# Nanobody variants against a Gordonia lipoprotein

The target is an LpqN/LpqT family lipoprotein from Gordonia.

Target sequence: MSIALTRFIVDSSVDVNDLLDHAFVESRGLPGWIEDRADRFPVSNRTEGGTIQAGRWVGPDGRSRYLANKDVLYQRANVVYLLQTSATTASTSTTVQAGLQDIVVSAHLED

Starting nanobody: EVQLVESGGGVVQPGGSLRLSCAASGFIFSLNPMYWYRQAAGIERELIARIGSDGTTDYVDSVKGRFTISRDNSENTMYLQMNSLRAEDTGLYYCAKTQHFPDRMITKIWGQGTLVTVSS

Co-folded model of the target and the binder:
Amino acid sequence: MSIALTRFIVDSSVDVNDLLDHAFVESRGLPGWIEDRADRFPVSNRTEGGTIQAGRWVGPDGRSRYLANKDVLYQRANVVYLLQTSATTASTSTTVQAGLQDIVVSAHLED
Amino acid sequence: EVQLVESGGGVVQPGGSLRLSCAASGFIFSLNPMYWYRQAAGIERELIARIGSDGTTDYVDSVKGRFTISRDNSENTMYLQMNSLRAEDTGLYYCAKTQHFPDRMITKIWGQGTLVTVSS
């Protein structure tokens, strides 16, 4: 089980719809991708919008891997950021997978 | 290496038509949203059309009804059909995609552009 949190700086040439549409691209290119969830959620005062994605793919060892991603746009000091939270497990337990998704969904920026 | 190569620009009279092409390589084209931008002299590039990986399209008001964006995923090519061309459509036309870079920057990658001149 691994969890990664990455913050990107978004250039002014990139709008929120571009980022939301792009959020699903890399996962959908994974071998044997089966998408369980791909949701968008609306812009708020603190965020420019976000996505939640979950699915399964076939790892290099031929075994199934569960992946959950959350992308959140936000602005601080007039800079647009993308916060990307990704979590993965080789566990086939739906309880473990749901717990992993809950961790990813709860991710947020702390100053 | 990501490459975007535009073609099909030229000189046309007002009311004429052109079809632009964007040949893409170095990424999974069918999964990526794609964009057309244009740049008139002395002005920053402006978005004119977008097409999603699912084929959903969106246009700025100034080109709606005149321009049609499309894609052929089997040929890794995006198109812009431009009809009823006007003098204000003159400029360099760029295809683009959004790129996440390893240095934690998200920006657009552009082609070299193809020139469209609408003149009487």
């Amino acid at each position: 089980m691994s969890i990664a949190l990455t913050r990107f700086i978004v250039d002014s040439s990139v709008d929120v719809n571009d980022l939301l549409d792009h959020a699903f691209v890399e996962s959908r290119g994974l071998p044997g991708w089966i998408e369980d969830r791909a949701d968008r959620f609306p812009v708020s005062n603190r965020t420019e919008g976000g996505t939640i994605q979950a699915g399964r793919w076939v790892g290099p060892d031929g075994r199934s891997r569960y992946l959950a991603n959350k992308d959140v746009l936000y602005q601080r000091a007039n800079v647009v950021y993308l916060l990307q939270t990704s979590a993965t497990t080789a566990s086939t337990s739906t309880t473990v997978q749901a717990g992993l998704q809950d961790i990813v969904v709860s991710a947020h920026l702390e100053d | 290496e990501v490459q975007l190569v535009e073609s099909g620009g030229g000189v046309v009279q007002p009311g004429g038509s052109l079809r632009l092409s964007c040949a893409a390589s170095g990424f999974i084209f069918s999964l990526n949203p794609m964009y057309w931008y244009r740049q008139a002299a002395g002005i920053e590039r402006e978005l004119i059309a977008r097409i999603g990986s699912d084929g959903t399209t969106d246009y700025v008001d100034s080109v709606k009804g005149r321009f049609t964006i499309s894609r052929d995923n089997s040929e890794n090519t995006m198109y812009l059909q431009m009809n009823s061309l006007r003098a204000e459509d003159t400029g360099l036309y760029y295809c683009a995609k959004t790129q996440h870079f390893p240095d934690r920057m998200i920006t657009k990658i552009w082609g070299q552009g193809t020139l469209v001149t609408v003149s009487s």

Every structure and change in binding described here is predicted rather than measured.

## The middle of CDR3, and CDR2

The first variant carries the swap H100Y in the nanobody's CDR3 (numbering is sequential along each chain). The histidine rests against H22, in a helix of the target. Per the model, H100Y probably enhances recognition, and it becomes the running best. Tyrosine keeps the H22 contact and also reaches F8 on a target strand, so its larger ring may help by bridging helix and strand.

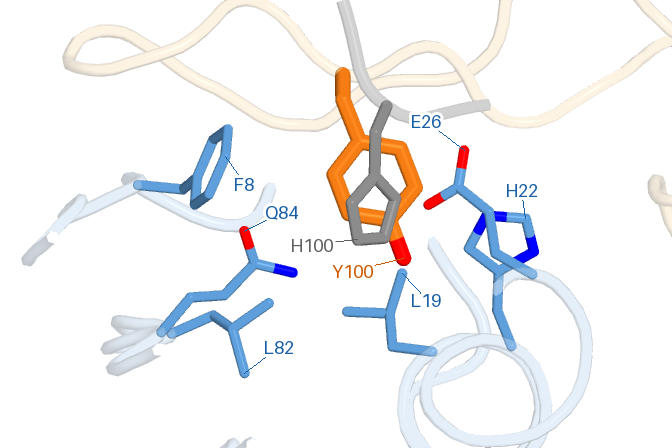
H100Y, with the old side chain in gray, the new one in orange and target residues, including F8, L19 and H22, in blue. Each close-up shows one of several predicted models, with close polar atoms joined by dashes; only those that persist from model to model count as bonds in the text.

Next, R50F and D103E come together. R50, in CDR2, forms a salt bridge with target D18, while D103, in CDR3, hydrogen-bonds to the backbone of target R7. The prediction places this pair far below the running best. The model cannot settle on a bound arrangement, so there are no new contacts to read. Phenylalanine cannot form the salt bridge, a plausible cost, but either swap could be responsible.

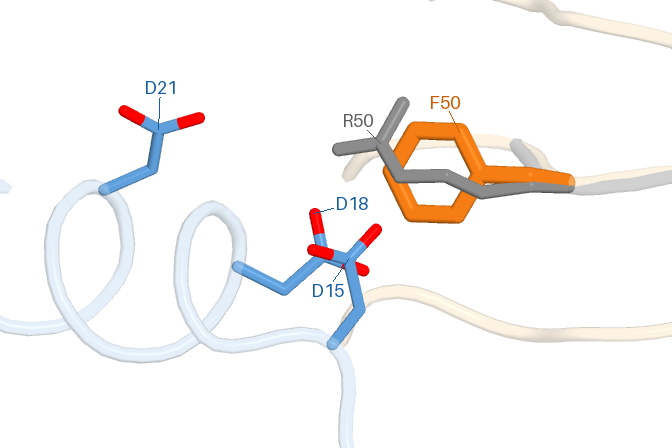
R50F, laid onto the earlier design's pose, near target D15, D18 and D21.

P102I replaces a CDR3 proline that lies against target F8. This variant is predicted to be a worse binder than the running best. Isoleucine finds no lasting contact with the target. Because proline restricts the backbone, the swap may cost the loop some of its shape as well as its contact with F8.

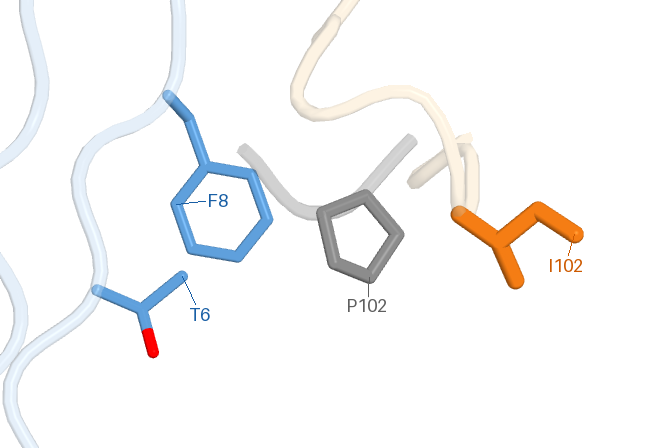
P102I beside target T6 and F8.

Y100L puts leucine in place of the tyrosine spanning target F8 and H22. Given this swap, the model expects greatly diminished binding. Leucine still meets F8 but loses H22. Hydrophobicity alone seems insufficient here, and a flat ring probably suits the target histidine better than a branched chain does.

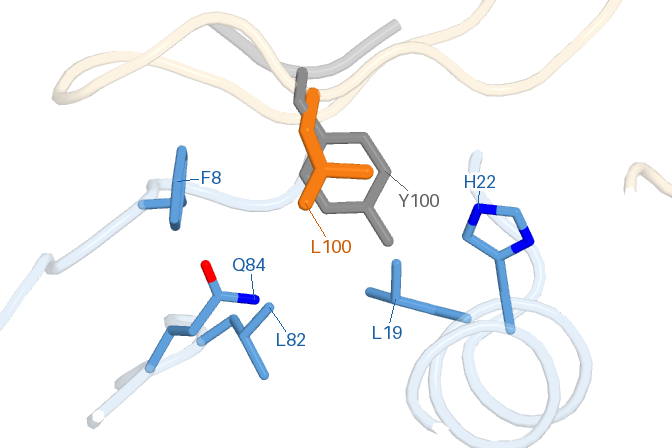
Y100L among target F8, L19, H22 and L82.

D103Y changes only the aspartate that bonds to the backbone of target R7. Per the model, it probably impairs recognition severely. No reliable pose emerges. A bulky ring may be a poor substitute for a short hydrogen-bond acceptor, though there are no contacts to confirm this.

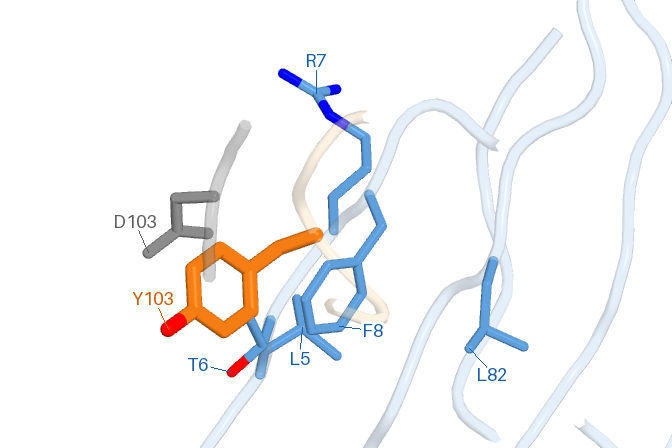
D103Y, laid onto the earlier design's pose, near target T6, R7 and F8.

## CDR1 and the polar contacts of CDR3

K108L alters a CDR3 lysine that lies against S13 and V14 in a target loop and hydrogen-bonds to the S13 backbone. Its predicted binding falls below that of the running best. Leucine touches only S13, although binder Y100 gains a contact with target L82. In this background, the lost hydrogen bond and V14 contact apparently outweigh that gain.

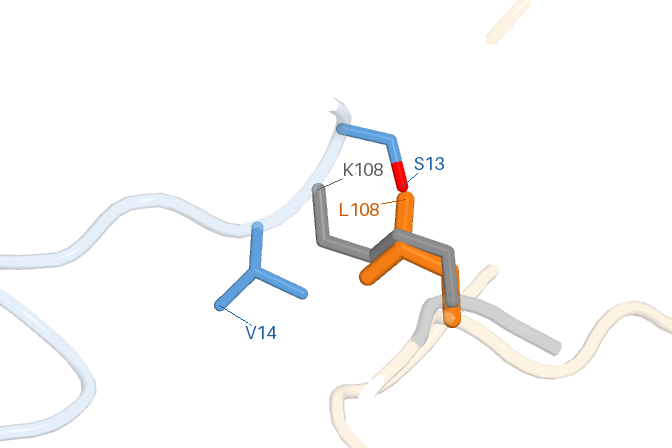
K108L beside target S13 and V14.

L31T and Y100E are paired in the next variant. L31, in CDR1, only grazes target V25, whereas Y100 sits against target F8 and H22. The variant is modelled as a worse binder than the running best. Neither new residue holds a steady contact, the nanobody shifts, and its K108 no longer rests on target S13. Losing the ring is a likely cause, considering Y100L, but the two swaps are not separated.

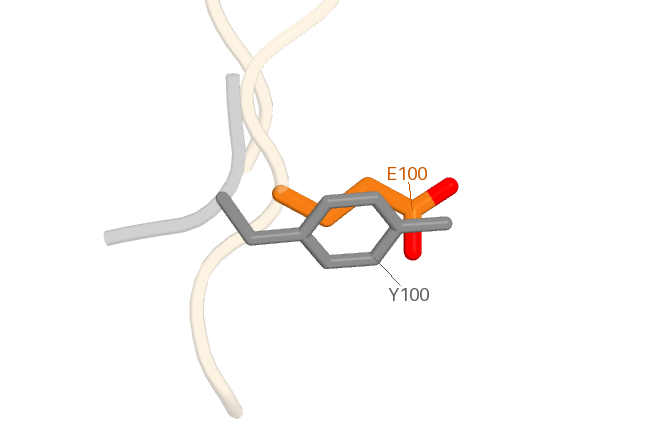
Y100E, with the old binder laid onto the new pose and no target residue near enough to draw.

Y35N shortens a CDR1 tyrosine that both presses against target D18 and hydrogen-bonds to it. With this swap, the model expects diminished binding. Asparagine keeps the hydrogen bond but loses the packing, and binder K108 loses its bond to the target S13 backbone. The ring therefore seems to offer support that a hydrogen bond alone does not replace.

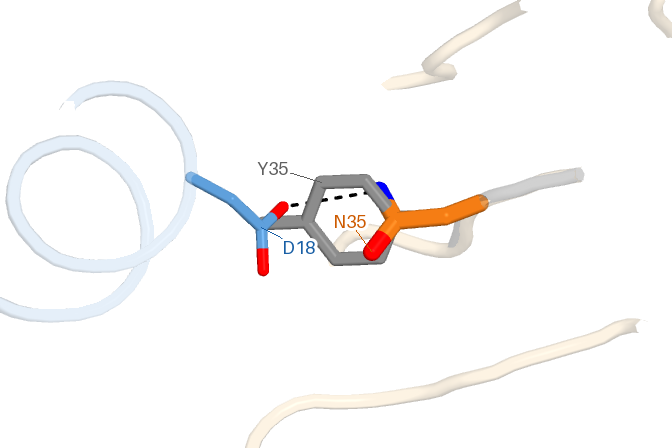
Y35N near target D18, with the old binder laid onto the new pose.

D103L exchanges the aspartate bonded to the target R7 backbone for a nonpolar side chain of similar shape. According to the model, recognition is probably impaired. Leucine merely brushes target T6, R7 and F8, and its side chain cannot accept a hydrogen bond. Together with D103Y, this suggests that the polar contact matters and that extra bulk adds to the cost.

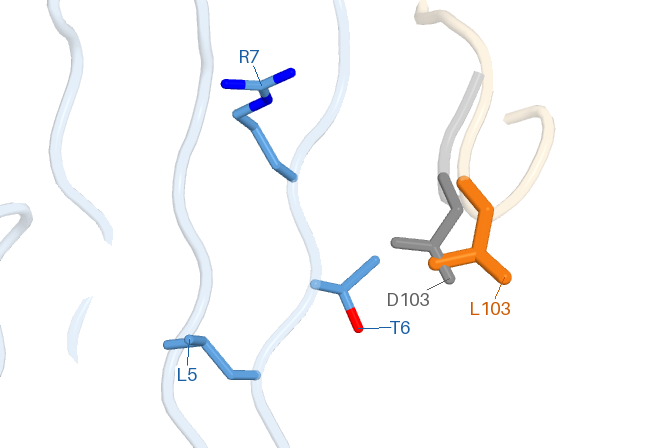
D103L beside target L5, T6 and R7.

K108E reverses the charge of the lysine that meets target S13 and V14. The prediction puts it far below the running best, with no dependable pose. A glutamate side chain cannot donate the hydrogen bond to S13, and it may be repelled by target D11 and D18. In the starting design, K108 is close enough to D18 to form a salt bridge.

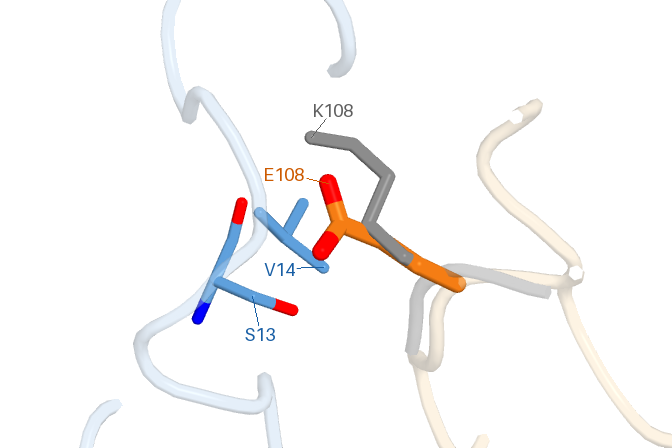
K108E, laid onto the earlier design's pose, near target S13 and V14.

P33I replaces a CDR1 proline that has no consistent target contact in the running best. This variant is predicted to be a better binder, so the running best now carries H100Y and P33I. Isoleucine settles against target D18, and that added packing probably explains the gain. Even a charged residue has a carbon portion that a nonpolar neighbour can cover.

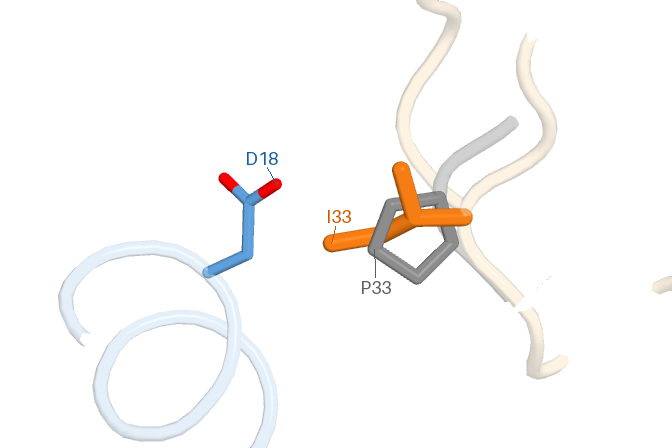
P33I beside target D18.

## CDR3 along the target's strand and loop

I106Y enlarges a CDR3 residue nestled among target F8, V14, L19 and L82, whose backbone hydrogen-bonds to those of target I9 and D11. Given this swap, the model expects sharply diminished binding. It finds no convincing placement for the nanobody. Tyrosine is probably too large for this hydrophobic pocket and may pry the paired backbones apart.

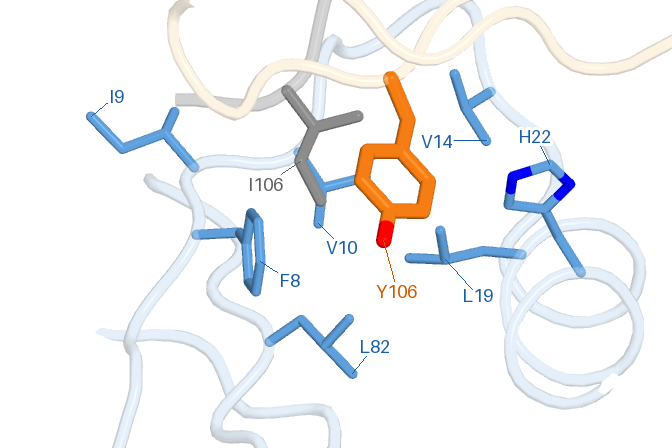
I106Y among target F8, V10, V14, L19 and L82.

K108L is now tried with P33I present. Here the lysine touches and hydrogen-bonds to target S13 but does not contact V14. Per the model, the swap probably leaves recognition about intact, and the running best stays as it is. Leucine keeps only the packing on S13. Elsewhere, binder I33 and R50 gain packing on target H22 and D18, respectively, while binder L31 loses a backbone hydrogen bond to H22 and binder T98 loses target V14. These changes may balance out, so the lysine's value seems to depend on its surroundings.

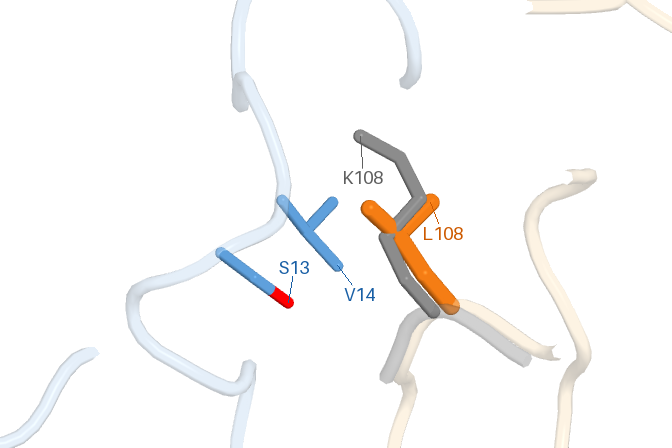
K108L in the P33I background, beside target S13 and V14.

I106V trims one carbon from the isoleucine lodged among target F8, V14, L19 and L82. The prediction places it about level with the running best, which keeps isoleucine. Valine contacts target F8, V10 and L19 and preserves both backbone pairings. The pocket appears to accept a slightly smaller side chain with the same branched, nonpolar character.

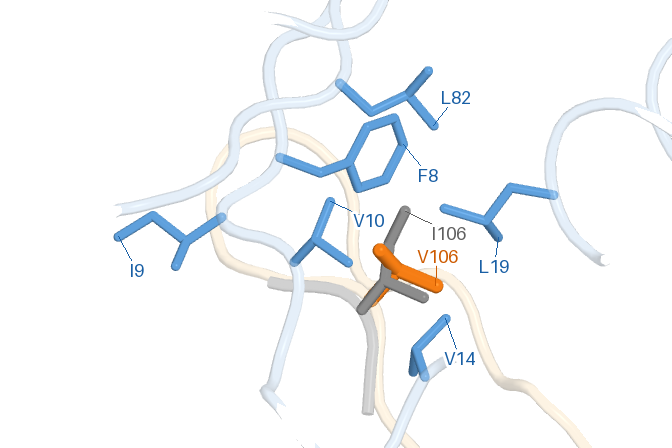
I106V among target F8, V10, V14, L19 and L82.

M105R introduces a charge where methionine lies across target I9 and D11. The variant is predicted to bind less well than the running best. Arginine only skims target F8 and I9 and forms no salt bridge with D11. Binder R50 and R104 gain packing, but binder L31 loses its contacts with target H22 and E26, and binder P102 leaves F8. Methionine's nonpolar chain probably covers I9 better.

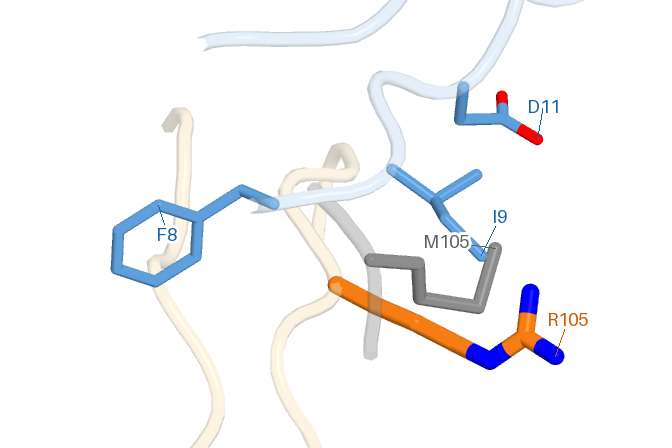
M105R near target F8, I9 and D11.

T98I and T107A change two CDR3 threonines, which touch target V14 and D11, respectively. Given both swaps, the model expects improved binding, and this variant becomes the running best. I98 reaches target V14, D18, L19 and H22, while A107 retains D11. Binder L31 trades target H22 and E26 for R28, binder R104 gains target T6 and F8, and binder P102 loses F8. The broader packing of I98 is an appealing explanation, but neither swap is tested alone.

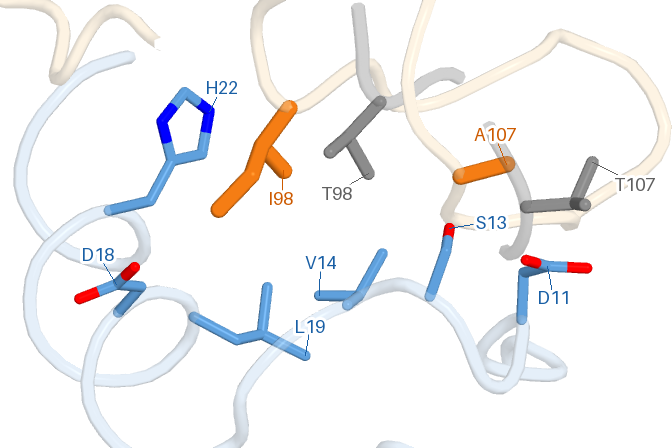
T98I and T107A with target D11, V14, D18, L19 and H22.

## The interface as a whole

The overall best design carries P33I, T98I, H100Y and T107A. It is predicted to bind far better than the start, and its interface is modelled with confidence.

Final nanobody: EVQLVESGGGVVQPGGSLRLSCAASGFIFSLNIMYWYRQAAGIERELIARIGSDGTTDYVDSVKGRFTISRDNSENTMYLQMNSLRAEDTGLYYCAKIQYFPDRMIAKIWGQGTLVTVSS

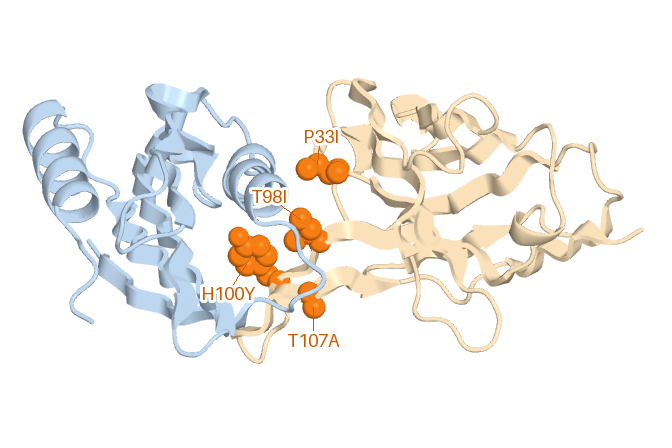
The final complex, with the target in pale blue, the nanobody in pale orange and side chains that differ from the start as orange spheres.

The predictions favor a CDR3 that pairs its backbone with target I9 and D11, through binder R104 and I106, and covers the hydrophobic surface around target F8 and L19. In the binder, that means isoleucine or valine at 106, tyrosine at 100, proline at 102 and methionine rather than arginine at 105. Isoleucine at 98 and alanine at 107 are favored as a pair.

They also favor surrounding target D18 with packing from binder I33, a hydrogen bond from Y35 and a salt bridge from R50, although R50 is never changed alone. Aspartate is the preferred residue among those tried at binder position 103. Lysine is the safer choice at 108, where leucine is tolerated in only one of two backgrounds. The swaps most worth avoiding, by these predictions, are tyrosine at 103 or 106, leucine at 100, glutamate at 108, and R50F combined with D103E.